# Mutations in a nanobody designed against a bacterial thermonuclease family protein

The target was a bacterial thermonuclease family protein: MSSTAPSNSENDLYTYKAKITSVYDGDTVTANVDLGFKTWAHGEKIRLYRINTPEVRGVERPQGLISRDWLREKLMDKEVLIRTVRDKKGKYGRYLAEIFLDGVNINEQLVEEGLAEYKEY

Starting nanobody, numbered sequentially along the chain: QVKLEESGGGLVQAGRSLRLSCAASEHVSGNYFMGWFRQAPGKERESVAVINLRTGSTSYADSVKGRFTISRDNAKKTLYLQMNSLKPEDTAVYYCAALGVFLRGGTSWGQGTQVTVSS

In silico complex, binder last:
């Protein structure tokens, strides 16, 4: 299905201010999300869209910790913008999203730093 | 095609130290990590320490944290593993490796160097 996207204001319906409260691994975080109208979704699990990082358990653990610790240093307790994909939780109870810090797409920065690879959906 | 050569292994008493070296060829690769892995008799190969070549960040297996230090000398293209406070449990063949973001079949391995820690 293909259609012309509406104005930029409609694209903003899926972009939210959020504060990162924990980082589980290099591609999974928890955030408190500002939904507007003095309404917050606390403790939302966010999966970083279109990338993969090494697991923090098992044989990949040392590489996974490098990606996780980088992301923690970058995002912990920071206010970010989160742009969700389809604005709903997937089968693992996590929203898929891109995270922007000061205008920088963090999903892309992880790949550029050699800490993640792109994943096709 | 990266060639890796380990050295510095040997027999050492528990509590003592060893330093392993891994010389890499000048061949440039797309690898993002280098690391040390080890395999004890009857066990699977495990990650010991890794370093991200772009950021310099390091990470260690829980069993060696605080005792082992990975480092590299970019000018000499040499990777090091300083192993302090060695335990008999550290006895293994130690391998140097160059890898991408994930450990996969494209990983380049050295031939290994034996470390034996006597009690």
């Amino acid at each position: 299905m293909s259609s012309t996207a509406p104005s930029n204001s409609e694209n903003d319906l899926y972009t939210y201010k959020a504060k990162i409260t924990s980082v589980y691994d290099g591609d999974t975080v928890t955030a408190n999300v500002d939904l507007g109208f003095k309404t917050w979704a606390h403790g939302e699990k966010i999966r970083l869209y279109r990338i993969n990082t090494p697991e923090v358990r098992g044989v990949e653990r040392p590489q996974g910790l490098i990606s996780r610790d980088w992301l923690r240093e970058k995002l912990m307790d920071k206010e970010v913008l989160i742009r969700t994909v389809r604005d709903k939780k997937g089968k693992y109870g996590r929203y898929l999203a891109e995270i922007f810090l000061d205008g920088v797409n963090i999903n892309e920065q992880l790949v550029e730093e050699g800490l993640a690879e792109y994943k096709e959906y | 095609q990266v060639k890796l050569e380990e050295s510095g292994g040997g027999l050492v008493q528990a509590g003592r130290s060893l330093r392993l070296s891994c010389a890499a060829s000048e061949h440039v690769s797309g690898n993002y990590f280098m690391g040390w892995f080890r395999q004890a008799p009857g066990k699977e190969r495990e990650s010991v320490a890794v370093i991200n070549l772009r950021t310099g960040s390091t990470s260690y297996a829980d069993s060696v944290k605080g005792r082992f230090t990975i480092s590299r000398d970019n000018a000499k293209k040499t990777l090091y593993l300083q192993m302090n406070s060695l335990k008999p449990e550290d006895t293994a063949v130690y391998y140097c490796a160059a890898l991408g973001v994930f450990l996969r079949g494209g990983t380049s391995w050295g031939q290994g160097t034996q470390v034996t820690v006597s009690s």

All structures and binding outcomes here were predicted by computation, and none was measured.

## Trial 1: V50D/I51V

In the binder's CDR2, V50 lay against target P62 and Q63, while I51 had no consistent contact. The V50D/I51V form was predicted to perform far worse than the starting design, which remained the incumbent. No reliable binding pose emerged. Burying a charged aspartate beside the target's proline was probably costly, although I51V may have contributed.

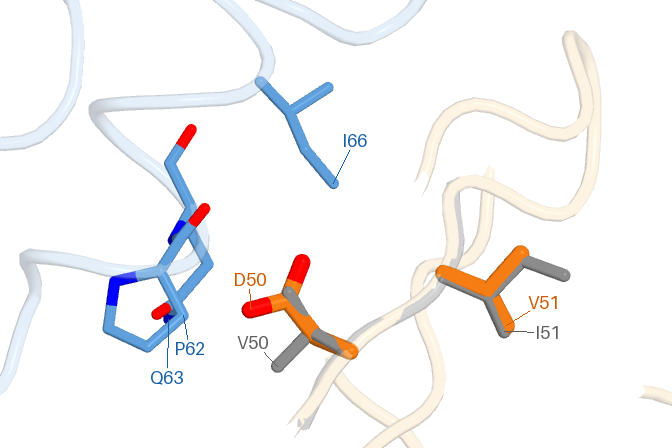
V50D/I51V laid onto the earlier pose near target P62, Q63 and I66, with old side chains gray, new ones orange and target residues blue. Here and below, any dashes link polar atoms that lie close in one sampled model; only those that persist from model to model count as bonds in the text.

## Trial 2: F33P/V50P

Binder F33, in CDR1, touched target Q63 and I66, next to the patch covered by V50. With F33P/V50P, predicted binding moved sharply downward, and the pair was discarded. The complex could not be modelled with confidence. Proline lacks a backbone NH and restricts the chain, so either mutation could have distorted the strands supporting these contacts.

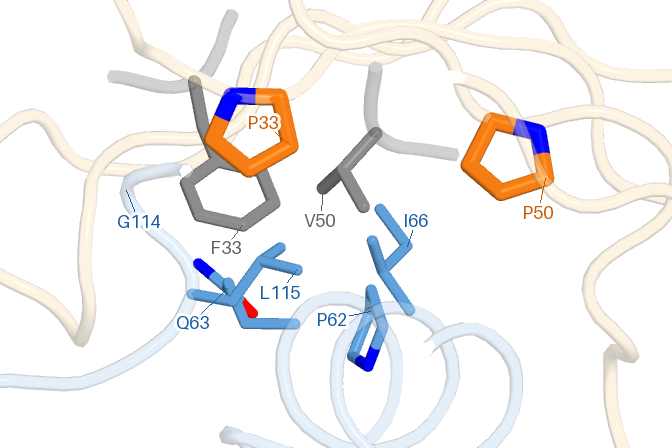
F33P/V50P with target P62, Q63, I66, G114 and L115.

## Trial 3: V50W/F102K

This trial changed binder V50, facing target P62 and Q63, and CDR3 residue F102, which rested on target N52, T53, P54 and E117. The V50W/F102K binder was a far weaker predicted hit than the incumbent and was dropped. Its placement was uncertain. Tryptophan may have crowded the target helix, or lysine may have been a poor substitute for a nonpolar ring.

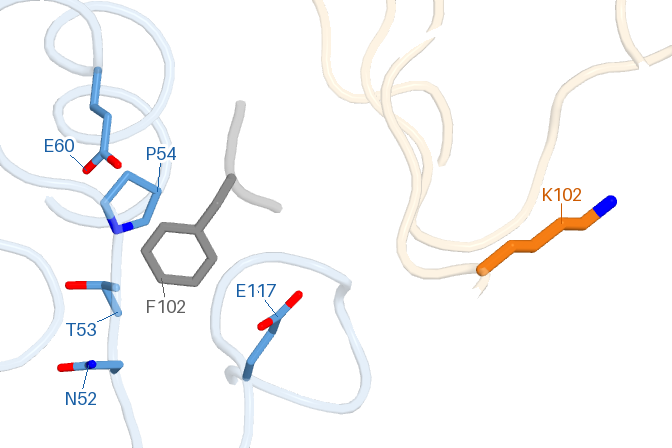
F102K laid onto the earlier pose, with target N52, T53, P54, E60 and E117.

## Trial 4: F33P

Binder F33, which contacted target Q63 and I66, was now mutated alone. For F33P, predicted binding was far lower, and the incumbent stood. Again no dependable pose was found, so this mutation was sufficient to cause the kind of loss seen in trial 2. Either the missing ring or the constrained backbone could have been responsible.

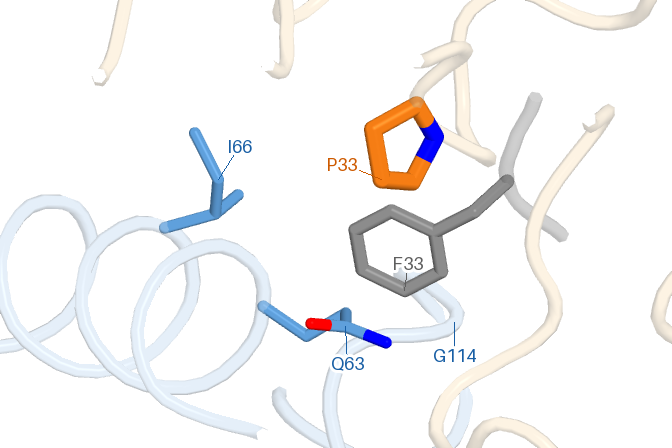
F33P with target Q63, I66 and G114.

## Trial 5: Y32L/F102Y

Binder Y32, in CDR1, lay against target G114, and F102 covered target N52, T53, P54 and E117. What followed from Y32L/F102Y was a large predicted impairment, and neither mutation was kept. The variant had no well-defined position on the target. The added hydroxyl at binder position 102 may have lacked room or a partner, but Y32L was not tested separately.

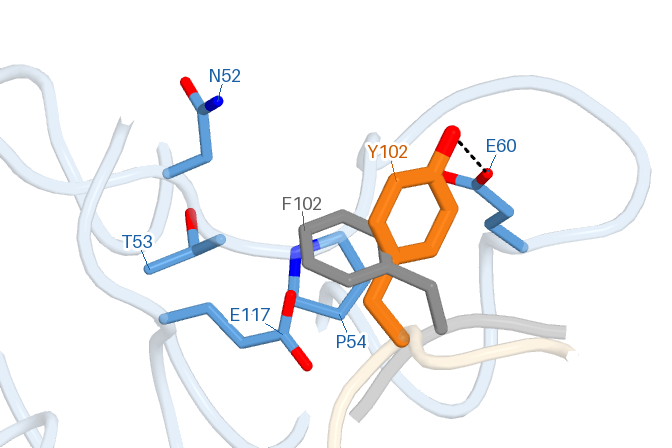
F102Y with target N52, T53, P54, E60 and E117.

## Trial 6: V50A

Binder V50, against target P62 and Q63, was shortened to alanine. The V50A variant was predicted to bind more strongly than the incumbent and replaced it. A50 kept both contacts, and binder L103 reached target E60. Binder S47 and S59 lost hydrogen bonds to the backbone of target V59 and P62, respectively, and binder V101 left target G114. These contacts did not explain the gain, though a smaller side chain may have seated the helix better.

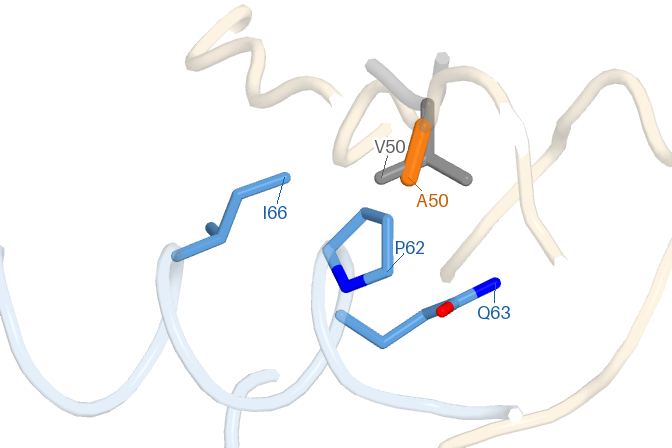
V50A with target P62, Q63 and I66.

## Trial 7: V101T

In CDR3, binder V101 sat among target P54, L115, A116 and E117. The V101T form performed worse than the incumbent in prediction and was rejected. Threonine kept those neighbors and hydrogen-bonded to the backbone of target G114, while binder N52 lost its own bond there. The hydroxyl therefore seemed only to trade one bond for another while making a largely nonpolar contact more polar.

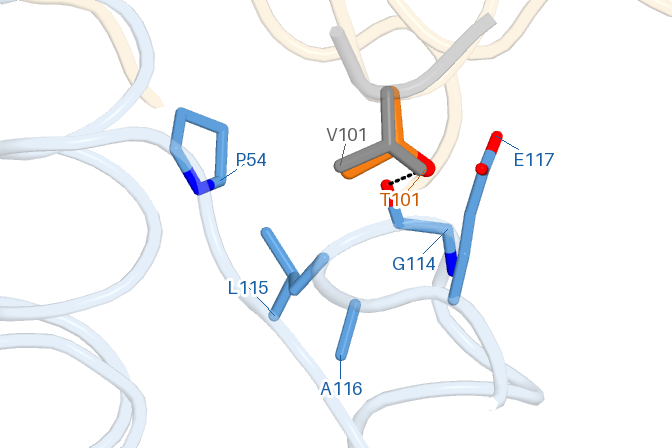
V101T with target P54, G114, L115, A116 and E117.

## Trial 8: L103Y

Binder L103, also in CDR3, touched target E60. With L103Y, the predicted direction of binding was downward, so leucine stayed. The tyrosine met target V59 instead, and binder S59 regained its hydrogen bond to the backbone of target P62. The rigid ring may have fitted this target loop less well than leucine.

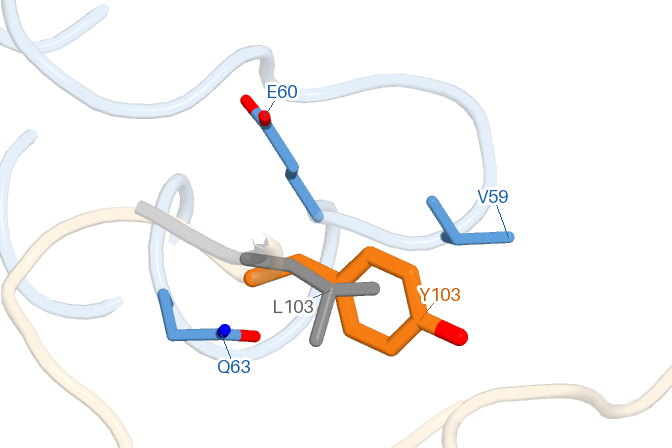
L103Y with target V59, E60 and Q63.

## Trial 9: I51P

Binder I51 only grazed target I66. The I51P binder was a far weaker predicted hit and was not retained. No trustworthy pose was obtained. With so little direct contact to lose, the likelier cause was distortion of the strand carrying binder A50 and N52, both interface residues.

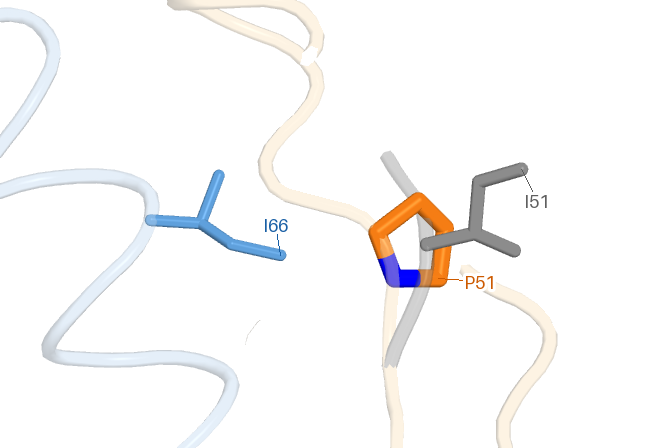
I51P laid onto the earlier pose, with target I66.

## Trial 10: L103R/R104N

Binder L103 lay against target E60, and binder R104 formed a salt bridge with target E117. For L103R/R104N, predicted binding was much lower, leaving the incumbent unchanged. Neither new residue held a steady contact, and binder V101 lost target L115, although the bond from binder S59 to target P62 returned. Moving the positive charge by one position apparently did not replace the salt bridge, but the two effects could not be separated.

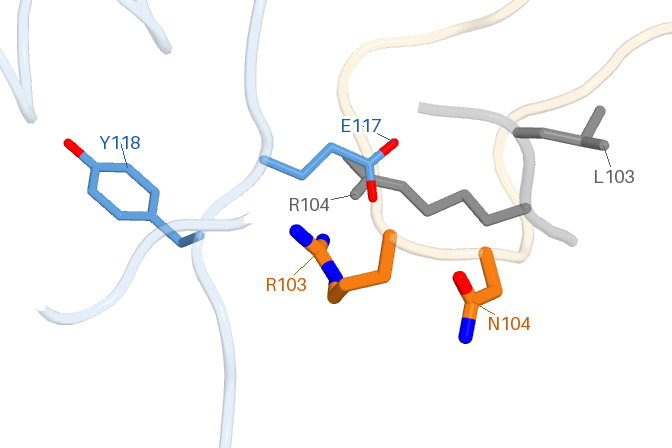
L103R/R104N, with the old binder laid onto the new pose, near target E117 and Y118.

## Trial 11: L103F

Binder L103, the contact for target E60, was changed to phenylalanine. A large impairment of binding was predicted, and L103F was discarded. Like tyrosine, the ring moved to target V59, and binder S59 bonded to target P62. Binder S47 lost a hydrogen bond to target Q63, binder V101 lost target L115, and the salt bridge from binder R104 disappeared. Both aromatics thus appeared ill-suited here, with phenylalanine perhaps displacing CDR3 further.

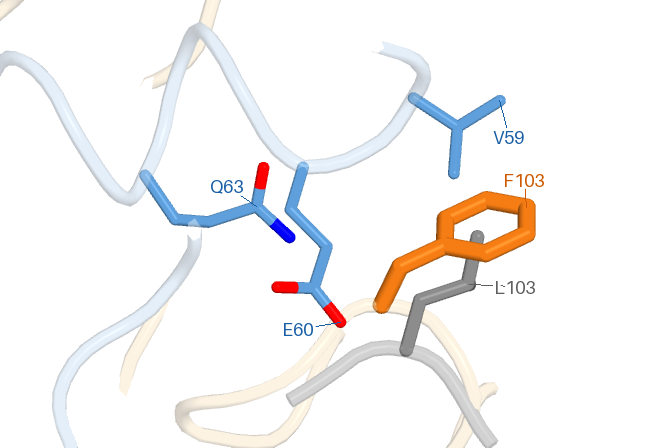
L103F with target V59, E60 and Q63.

## Trial 12: F102L

Binder F102 rested on target N52, T53, P54 and E117. The F102L variant was expected to bind more strongly than the incumbent and was carried forward with V50A. Leucine preserved these contacts and added a hydrogen bond from its backbone to target E117. A smaller, still hydrophobic side chain probably let CDR3 settle closer to the target.

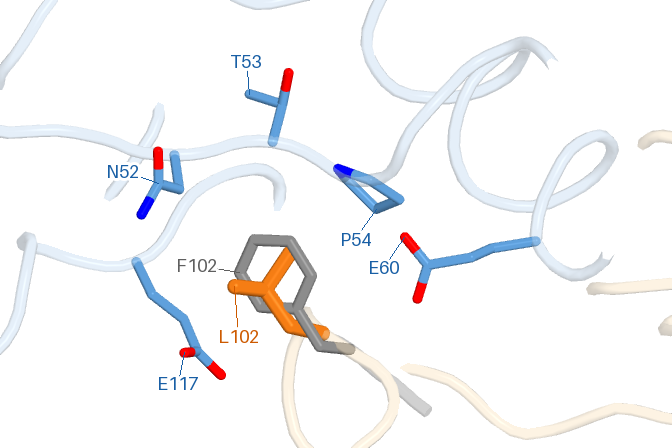
F102L with target N52, T53, P54, E60 and E117.

## Trial 13: Y32W/R54K

Binder Y32 touched target G114, while binder R54, in CDR2, hydrogen-bonded to the backbone of target E112 and lay against E113. The Y32W/R54K form was predicted to perform on a par with the incumbent and was not adopted. Both new residues reproduced the old contacts, plausibly because one remained aromatic and the other long and positively charged.

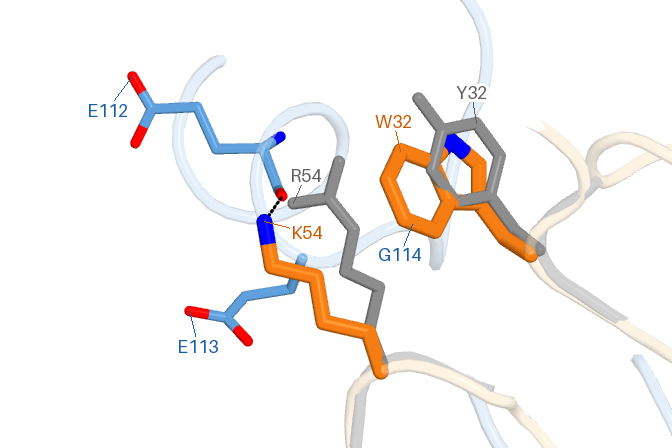
Y32W/R54K with target E112, E113 and G114.

## Trial 14: V101H

In the incumbent, binder V101 contacted target P54 and the stretch from G114 to E117, and its backbone hydrogen-bonded to E117. V101H sent predicted binding steeply downward and was rejected. The variant could not be placed reliably. Together with V101T, this suggested a snug site that disfavored polar groups, especially bulky ones.

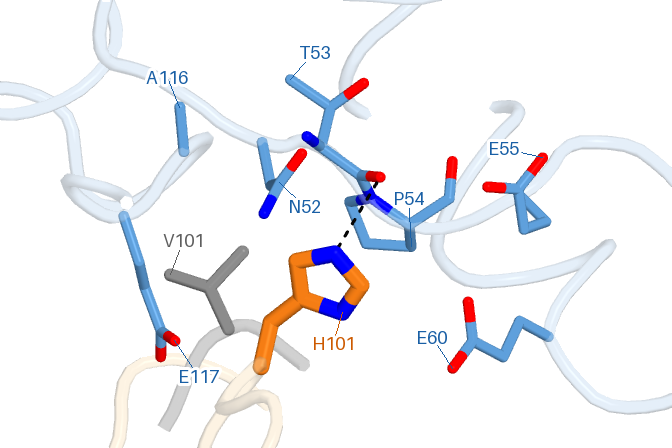
V101H with target N52, T53, P54, E55, E60, A116 and E117.

## Trial 15: T55I/G100R

Binder T55, in CDR2, brushed target E113, and G100, in CDR3, had no lasting contact. The T55I/G100R binder was a stronger predicted hit and became the incumbent. I55 met target L115, and R100 lay against target E117. Binder R54 also gained side-on contact with target E112 and a salt bridge to E113. Added hydrophobic contact and positive charge near glutamates could both have helped, but neither mutation was isolated.

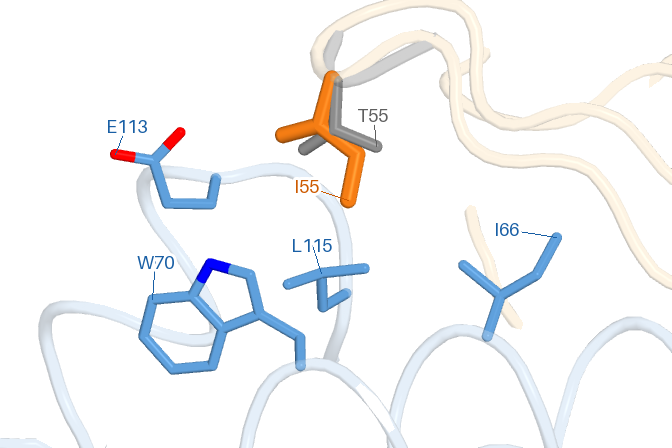
T55I with target I66, W70, E113 and L115.

## Trial 16: Y32R

Binder Y32 still lay against target G114. For Y32R, predicted binding was about steady, and the incumbent was retained. R32 kept that contact, and binder R100 gained a salt bridge to target E117. However, binder R54 no longer packed against target E112, and binder V101 lost target G114 and L115. The gain and losses may have offset each other.

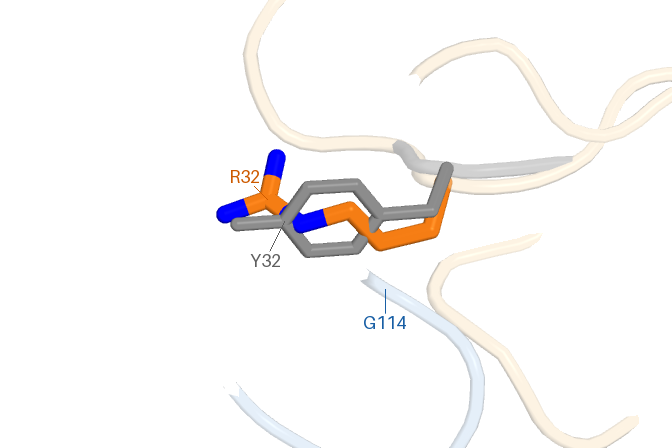
Y32R with target G114.

## Overall best design and interface requirements

The best design, V50A/T55I/G100R/F102L, had a confidently modelled interface and was predicted to bind far better than the start.

Final sequence: QVKLEESGGGLVQAGRSLRLSCAASEHVSGNYFMGWFRQAPGKERESVAAINLRIGSTSYADSVKGRFTISRDNAKKTLYLQMNSLKPEDTAVYYCAALRVLLRGGTSWGQGTQVTVSS

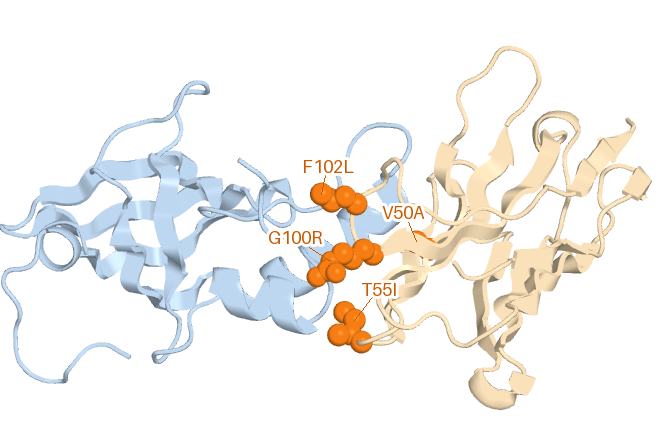
The final complex, with the target pale blue, the binder pale orange and side chains differing from the start as orange spheres.

On the target helix bearing P62, Q63 and I66, the predictions favored a small alanine at binder position 50, beside the retained F33. Binder S47, S57 and S59 lined this surface, and binder D62 paired with target R61. At the target loops around P54 and G114 to E117, they favored compact aliphatic residues, V101 and L102, whose backbones hydrogen-bonded to E117. Leucine was also preferred at binder position 103, despite having no steady contact in the final model.

Target E112, E113 and E117 appeared to suit positive side chains, supplied by binder R54, R100 and R104, while target L115 accommodated hydrophobic I55. The support for I55 and R100 applied only to the pair. Binder position 32 was more permissive, accepting arginine or, alongside R54K, tryptophan.

The predictions disfavored proline at binder positions 33 and 51, polar residues at 101 and aromatic rings at 103. Aspartate, proline or tryptophan at 50, lysine or tyrosine at 102, and loss of R104 also warranted caution, although each appeared only in double mutants.